An arginine on one of the target's helices anchors this site, its side chain within hydrogen-bonding reach of the binder's backbone. Around it lie small hydrophobic patches and charged residues. The target is an Acetobacteraceae protein containing a lysozyme inhibitor LprI-like N-terminal domain, and the binder is an 88-residue helical minibinder. Nothing here is measured: structures and outcomes alike come from computational prediction.

Target sequence: MTRAALVALALLLPGPVLAQQRAQSAPRPDPLAQQVEQNIRTCIGSSQDMSLVARCMDSQRAVVAPRLDNAVERMLATQADPARRAGLAGVQAAWAQYRDARCDFAGTNPERGADAAADRAACLLQFDLGRTLEIEQLLAPPPPPPAQAPQRQQQRR

Starting binder: MTEEEILEKARERGGFPEQSEEEVEKFQRNIRKIDFDDPEKAVEVLLKNGQEHFLYSLFILIRDHLKRKGNKEQLEKVKKIFFEILEK

Here is the predicted structure of the unmutated complex.
Amino acid sequence: MTRAALVALALLLPGPVLAQQRAQSAPRPDPLAQQVEQNIRTCIGSSQDMSLVARCMDSQRAVVAPRLDNAVERMLATQADPARRAGLAGVQAAWAQYRDARCDFAGTNPERGADAAADRAACLLQFDLGRTLEIEQLLAPPPPPPAQAPQRQQQRR
Amino acid sequence: MTEEEILEKARERGGFPEQSEEEVEKFQRNIRKIDFDDPEKAVEVLLKNGQEHFLYSLFILIRDHLKRKGNKEQLEKVKKIFFEILEK
Repeated sequence: MTRAALVALALLLPGPVLAQQRAQSAPRPDPLAQQVEQNIRTCIGSSQDMSLVARCMDSQRAVVAPRLDNAVERMLATQADPARRAGLAGVQAAWAQYRDARCDFAGTNPERGADAAADRAACLLQFDLGRTLEIEQLLAPPPPPPAQAPQRQQQRR
Repeated sequence: MTEEEILEKARERGGFPEQSEEEVEKFQRNIRKIDFDDPEKAVEVLLKNGQEHFLYSLFILIRDHLKRKGNKEQLEKVKKIFFEILEK
């Protein structure tokens, strides 16, 4: 039996075993968020024109939009019962109404002047990006146990 | 014709393929030229630049813009424009 081997392994790696169990729930790097941030930085360049900043953010929101729509469609498809599916669609609609109201509030602050357009665009992008990632994480398979060989998730079809 | 029908046709035509960094940068340059109050010209900009795979995204942005302004007549016109383009 391996109990003596487990004691020897614990002596070699006592902290990592416990840290591995807690790290199972740690967030992974988010490639979509990194891509969005880089694309916005590239689009803005060194400009201080807040209208251009807003347009750059709008363009990334447009890139995210089909991914958000696909994530929502997949989320709804998890509910075989039509009443449950309709209820979940209502939750998504309420989220969208909240986003719109919250971002319109951010975009209509008269003390912000020219910055308000960028404030609205940033707000909308963050909501759509955050919701996309939240739904995709809910749809992801459970992570593998820490002792299993990792799979390369980046080379999917 | 409904918004859902238009979005379904756009999904069928292009799907959601992985978009290259170069295609996204090109879309960003094109969308900076777009007047969301002139949807016919907006569509022309994407088509002239070979970016019809972004028509789904463009529809979403123009639709939301027009709904916010309460411009129902222009919204119906945009739906017709997109539906006709996606029928090809």

That arginine is Arg55. Each trial mutates the binder and compares it with the reference, the best design so far, which at first is the starting binder.

Trial 1. Isoleucine in place of Phe54: a far worse binder, by prediction. This phenylalanine in helix 4 only grazes the target's Val63, yet the variant cannot be placed reliably. So faint a contact does not explain the loss; the ring may support the binder's own fold.

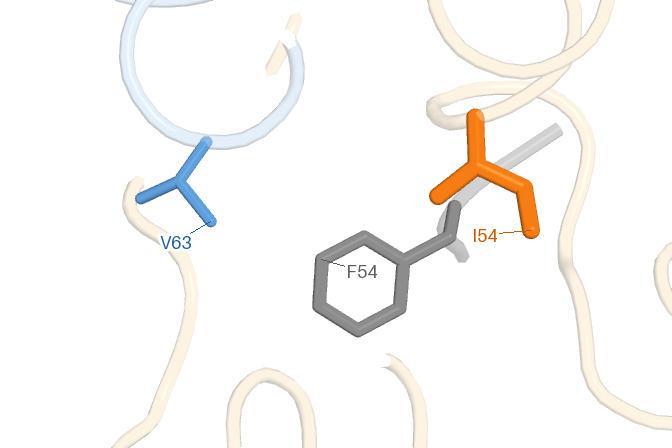
Isoleucine in place of Phe54 near target Val63, with the old side chain gray, the new one orange and target residues blue. Dashes in these pictures mark polar contacts in a single prediction; the text follows the consensus of the predictions, so the two can differ.

Trial 2. With leucine in place of Ile31, the binder's predicted hold on the target loosens. Ile31, in helix 2, rests against the target's Arg55 and Ser59, and its backbone hydrogen-bonds to Arg55. The variant's position is uncertain. Since leucine is equally large and hydrophobic, branching probably matters here.

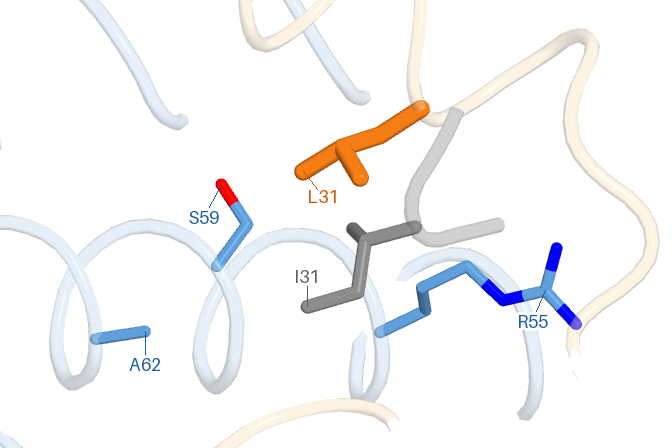
Leucine in place of Ile31, with target Arg55, Ser59 and Ala62.

Trial 3. Given histidine in place of Phe16 and alanine in place of Arg32, the binder is predicted to bind more loosely. Phe16, in a loop, covers the target's Pro66 and Asn70. Arg32, in helix 2, lies against the target's Cys43 and Leu52 and hydrogen-bonds to the Cys43 backbone. No dependable complex emerges, and either mutation could be responsible.

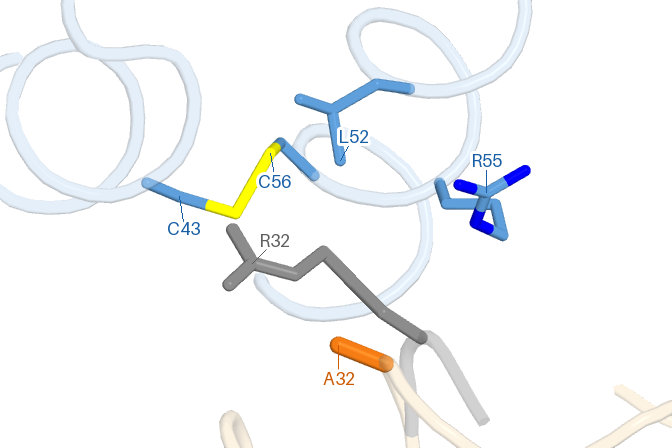
Alanine in place of Arg32, with target Cys43, Leu52, Arg55 and Cys56.

Trial 4. Introduced into the reference, histidine in place of Arg11 and aspartate in place of Leu61 produce a large loss in predicted binding. Arg11, in helix 1, forms salt bridges with the target's Asp69 and Glu73, while Leu61, in helix 4, touches its Ala62. The variant has no well-defined placement. Lost charge pairing and a carboxylate near the target's Asp58 are both plausible causes.

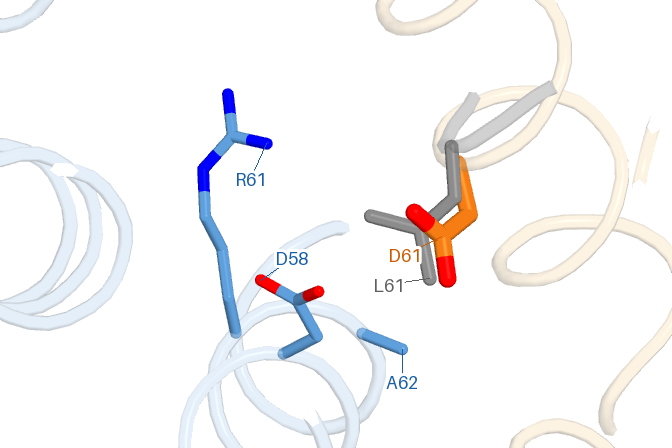
Aspartate in place of Leu61, overlaid on the reference pose, with target Asp58, Arg61 and Ala62.

Trial 5. The variant with tyrosine in place of Phe36 and isoleucine in place of Ser57 loses predicted affinity. The loop residue Phe36 just brushes the target's Arg55. Ser57, in helix 4, sits against the target's Ala62 and hydrogen-bonds to its backbone. The new arrangement is unresolved. Isoleucine is bulkier and lacks serine's hydroxyl, but its effect is not isolated.

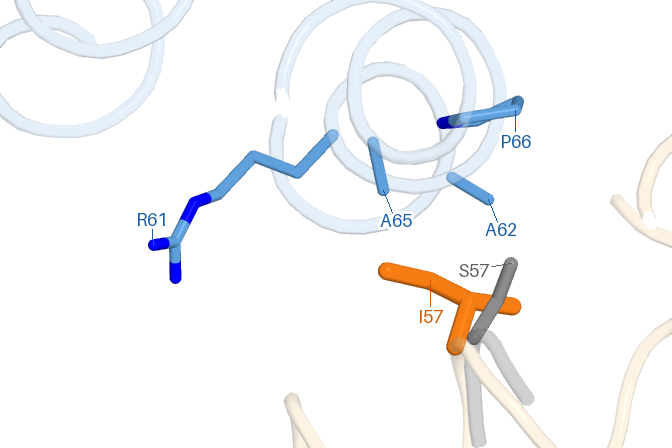
Isoleucine in place of Ser57, with target Arg61, Ala62, Ala65 and Pro66.

Trial 6. Should the binder carry methionine in place of Phe16 and histidine in place of Phe36, its predicted affinity falls sharply. It loses the phenyl rings over the target's Pro66 and beside Arg55, and no longer docks convincingly. Either loop may need its hydrophobic ring.

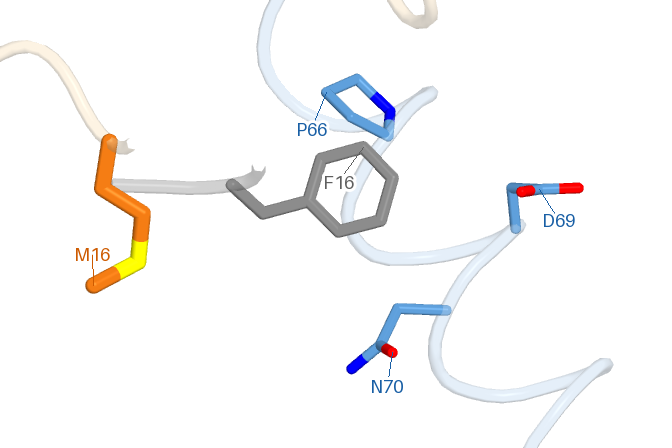
Methionine in place of Phe16, overlaid on the reference pose, with target Pro66, Asp69 and Asn70.

Trial 7. Phenylalanine in place of Gln28: a much worse binder, as modelled. Gln28, in helix 2, fits against the target's Asn39 and Cys43 and hydrogen-bonds to Gln60. The variant finds no trustworthy position, probably because a bulky ring cannot stand in for an amide in this polar spot.

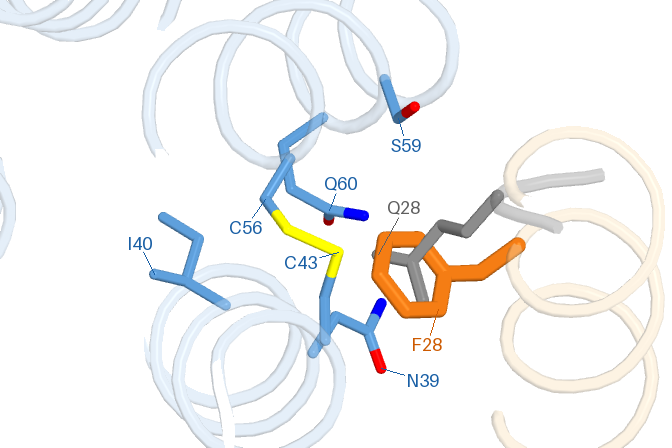
Phenylalanine in place of Gln28, with target Asn39, Cys43, Ser59 and Gln60.

Trial 8. With glutamate in place of Arg68, the computed hold on the target tightens. Arg68, in helix 4, presses a positive charge against the target's Arg120, whereas glutamate forms a salt bridge with it. Turning repulsion into attraction likely explains the gain. This variant becomes the reference.

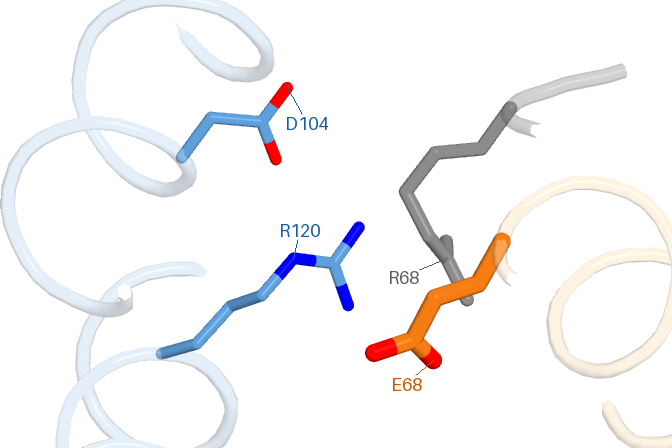
Glutamate in place of Arg68, with target Asp104 and Arg120.

Trial 9. With histidine in place of Glu68, the binder is predicted to bind far more tightly. The salt bridge gives way to a ring that touches and hydrogen-bonds to both Asp104 and Arg120 on the target. Neutral histidine can donate and accept hydrogen bonds, which may suit these opposite charges better than either charged side chain does. Contacts shift elsewhere too, with the binder's Gln28 now bonding to target Ser59. His68 is carried forward.

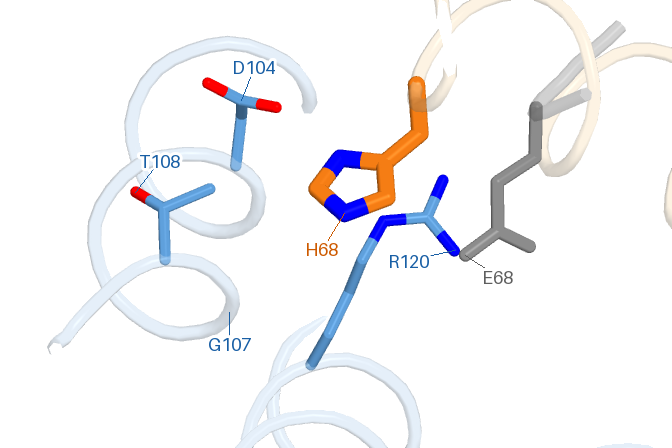
Histidine in place of Glu68, with target Asp104, Gly107, Thr108 and Arg120.

Trial 10. Introduced into this reference, phenylalanine in place of Gln28 produces a large loss in predicted binding. The ring cannot make the amide's hydrogen bonds to target Ser59 and Gln60, and the complex is again ill-defined. His68 evidently does not compensate.

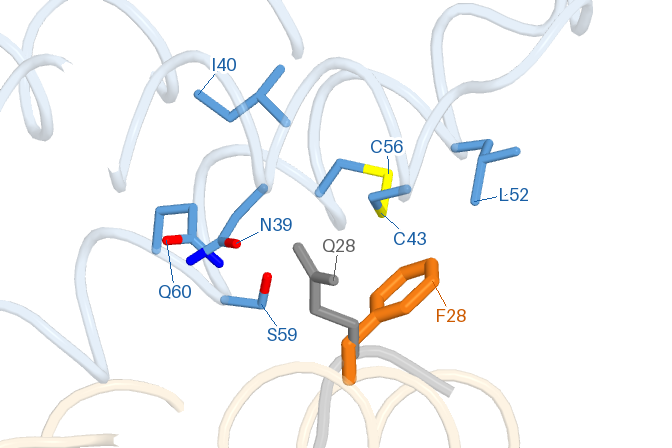
Phenylalanine in place of Gln28, with target Asn39, Cys43, Ser59 and Gln60.

Trial 11. The variant with tryptophan in place of Phe27 and proline in place of Leu61 loses much of its predicted affinity. In helix 2, tryptophan adds a hydrogen bond to the target's Ser59 but gives up phenylalanine's contact with Ala62. Proline still touches the target's Asp58, though it may distort helix 4. The binder's Gln28 and His68 lose their bonds to target Ser59 and Asp104, respectively. Neither mutation can be singled out.

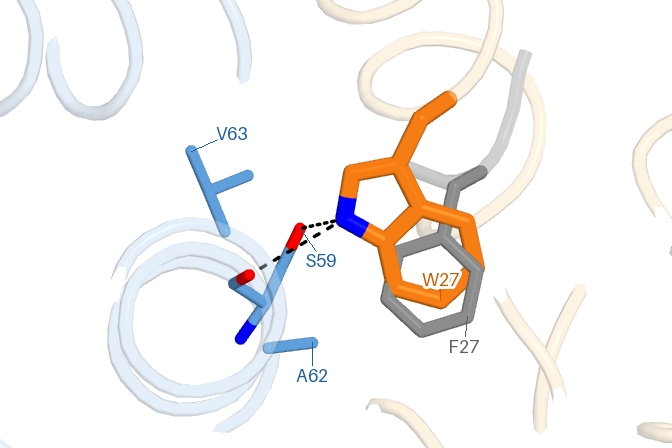
Tryptophan in place of Phe27, with target Ser59, Ala62 and Val63.

Trial 12. Should the binder carry methionine in place of Gln28 and alanine in place of Arg32, its expected affinity drops steeply. The pair removes the side chains that hydrogen-bond to the target's Ser59, Gln60 and Cys43, and alanine is probably too short to reach Leu52. The docking is unreliable, and the two effects cannot be separated.

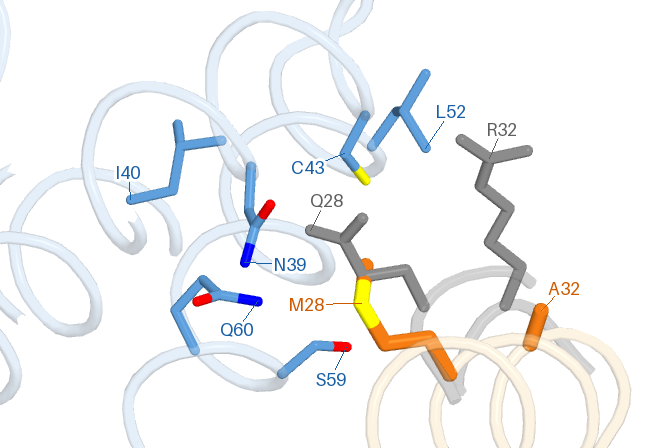
Methionine in place of Gln28 and alanine in place of Arg32, with target Cys43, Leu52, Ser59 and Gln60.

Trial 13. Leucine in place of Ile31 and phenylalanine in place of His65: a far worse binder, as computed. Leucine touches the target's Asp58 and Ser59, but the backbone hydrogen bond to Arg55 disappears, as does the bond from binder Arg32 to target Cys43. Binder position 65, in helix 4, only skims target Arg120 either way. Trial 2 makes leucine the likelier cause.

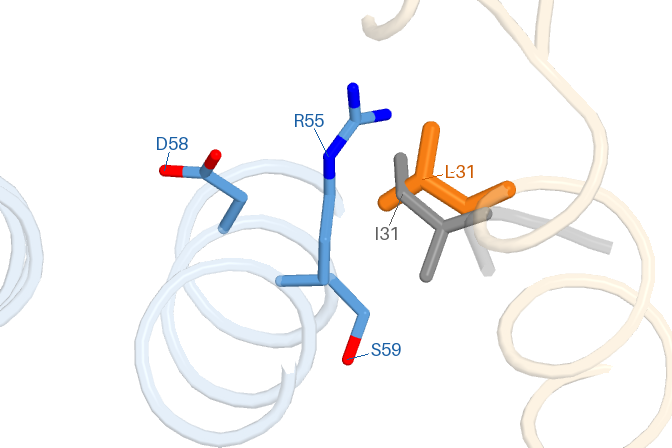
Leucine in place of Ile31, with target Arg55, Asp58 and Ser59.

Trial 14. With tryptophan in place of Phe36, the modelled hold loosens greatly. In this reference phenylalanine lies against the target's Arg55, while tryptophan makes only glancing contact with Arg55 and Asp58. The larger ring may be unable to settle there.

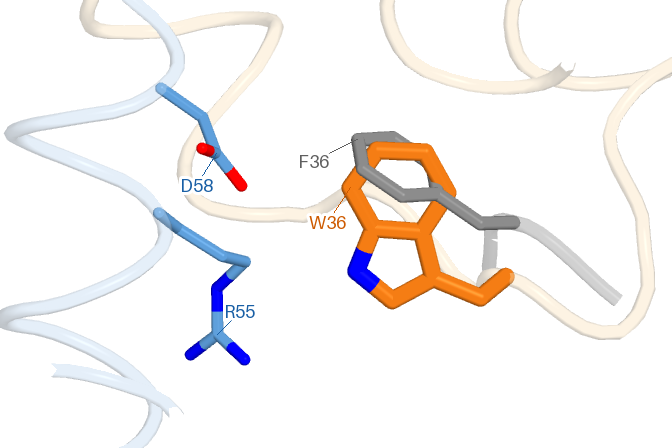
Tryptophan in place of Phe36, with target Arg55 and Asp58.

Trial 15. Given tyrosine in place of Phe36, the binder is predicted to bind more tightly. The ring stays against the target's Arg55, and the added hydroxyl hydrogen-bonds to Asp58, the likely source of the gain. Binder Gln28 trades its bond with target Gln60 for one with the Asn39 backbone. The result points to isoleucine at 57 as the problem in trial 5, although the reference differed then. Tyr36 is kept.

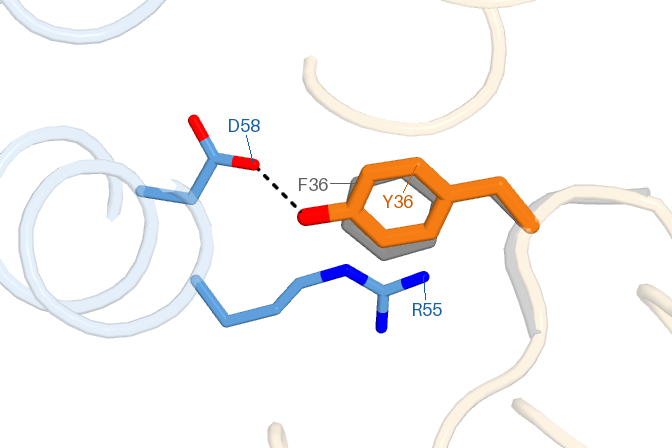
Tyrosine in place of Phe36, with target Arg55 and Asp58.

Trial 16. Introduced into the reference, isoleucine in place of Phe27 and leucine in place of Arg32 produce a gain in predicted binding. Isoleucine withdraws from the target's Ser59 and only brushes Ala62 and Val63. Leucine gives up the hydrogen bond to target Cys43 but nestles among Cys43, Leu52 and Arg55, a patch that plausibly suits a hydrophobic group. Binder Gln19 gains a bond to the target's Val63 backbone, and Gln28 returns to Gln60. Both mutations are kept, with the credit undivided.

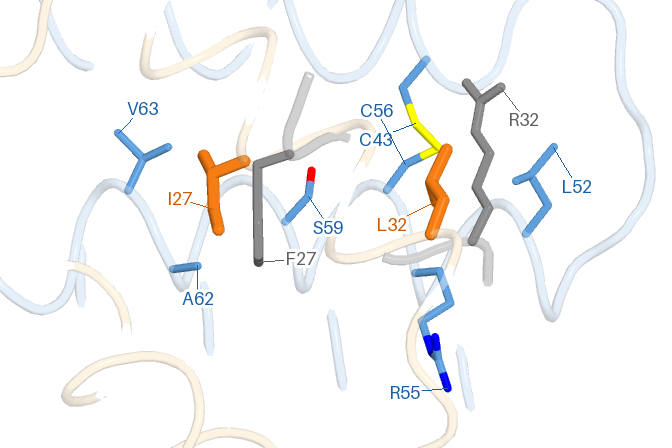
Leucine in place of Arg32 and isoleucine in place of Phe27, with target Cys43, Leu52, Arg55, Ala62 and Val63.

Trial 17. The variant with valine in place of Leu61 suffers a large loss of predicted affinity. Leucine spans the target's Asp58 and Arg61, but valine reaches only Asp58. Binder Leu32 and Phe54 also lose touch with target Leu52 and Ala62, respectively. Like aspartate and proline, valine offers less hydrophobic reach and suits a helix less well, which may explain the loss.

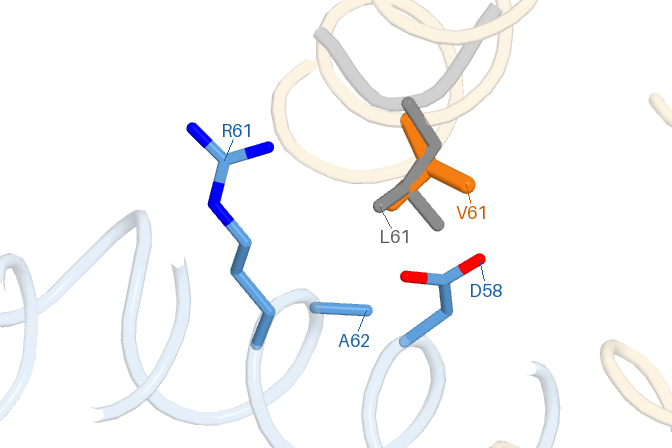
Valine in place of Leu61, with target Asp58, Arg61 and Ala62.

Trial 18. Should the binder carry leucine in place of Arg11, its predicted affinity holds about steady. Simple contact replaces the salt bridge to the target's Asp69, and binder Phe16 gains contact with target Asn70. The bridge seems dispensable, which casts suspicion on the aspartate in trial 4. The reference keeps Arg11.

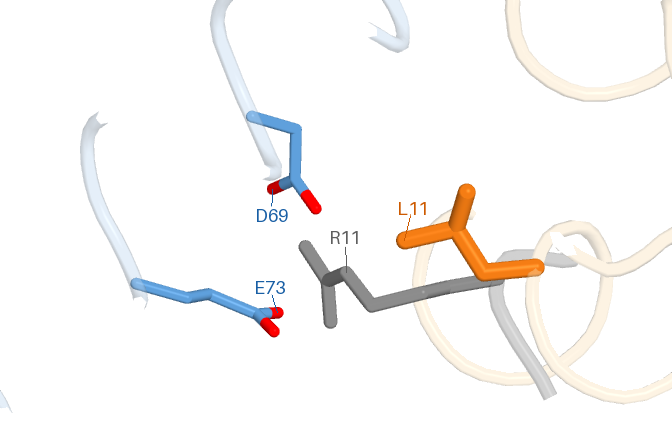
Leucine in place of Arg11, with target Asp69 and Glu73.

The best design overall comes from trial 16 and carries Ile27, Leu32, Tyr36 and His68. Its interface is confidently modelled, and it is predicted to bind far better than the starting binder.

Final binder: MTEEEILEKARERGGFPEQSEEEVEKIQRNILKIDYDDPEKAVEVLLKNGQEHFLYSLFILIRDHLKHKGNKEQLEKVKKIFFEILEK

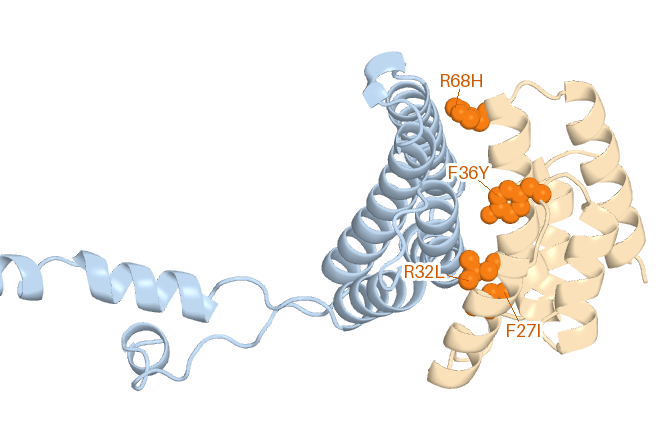
The final complex, with the target pale blue, the binder pale orange and side chains that differ from the start as orange spheres.

The predictions favor a binder that surrounds the target's Arg55: backbone hydrogen bonds from Ile31 and Ile34, tyrosine at 36 reaching on to target Asp58, and leucine at 32 against target Cys43 and Leu52, tested only together with Ile27. Binder position 28 wants a polar side chain such as glutamine facing target Gln60. Along helix 4, they favor phenylalanine at 54, probably a small hydrogen-bonding residue at 57, leucine at 61, and histidine at 68 linking target Asp104 and Arg120. Binder position 11 accepts arginine or leucine.

They disfavor a positive charge facing target Arg120 and, on the binder, phenylalanine at 28 or tryptophan at 36. Conservative-looking swaps also need care: leucine at 31, isoleucine at 54 and valine at 61 all weaken predicted binding, so shape appears to matter as much as hydrophobicity.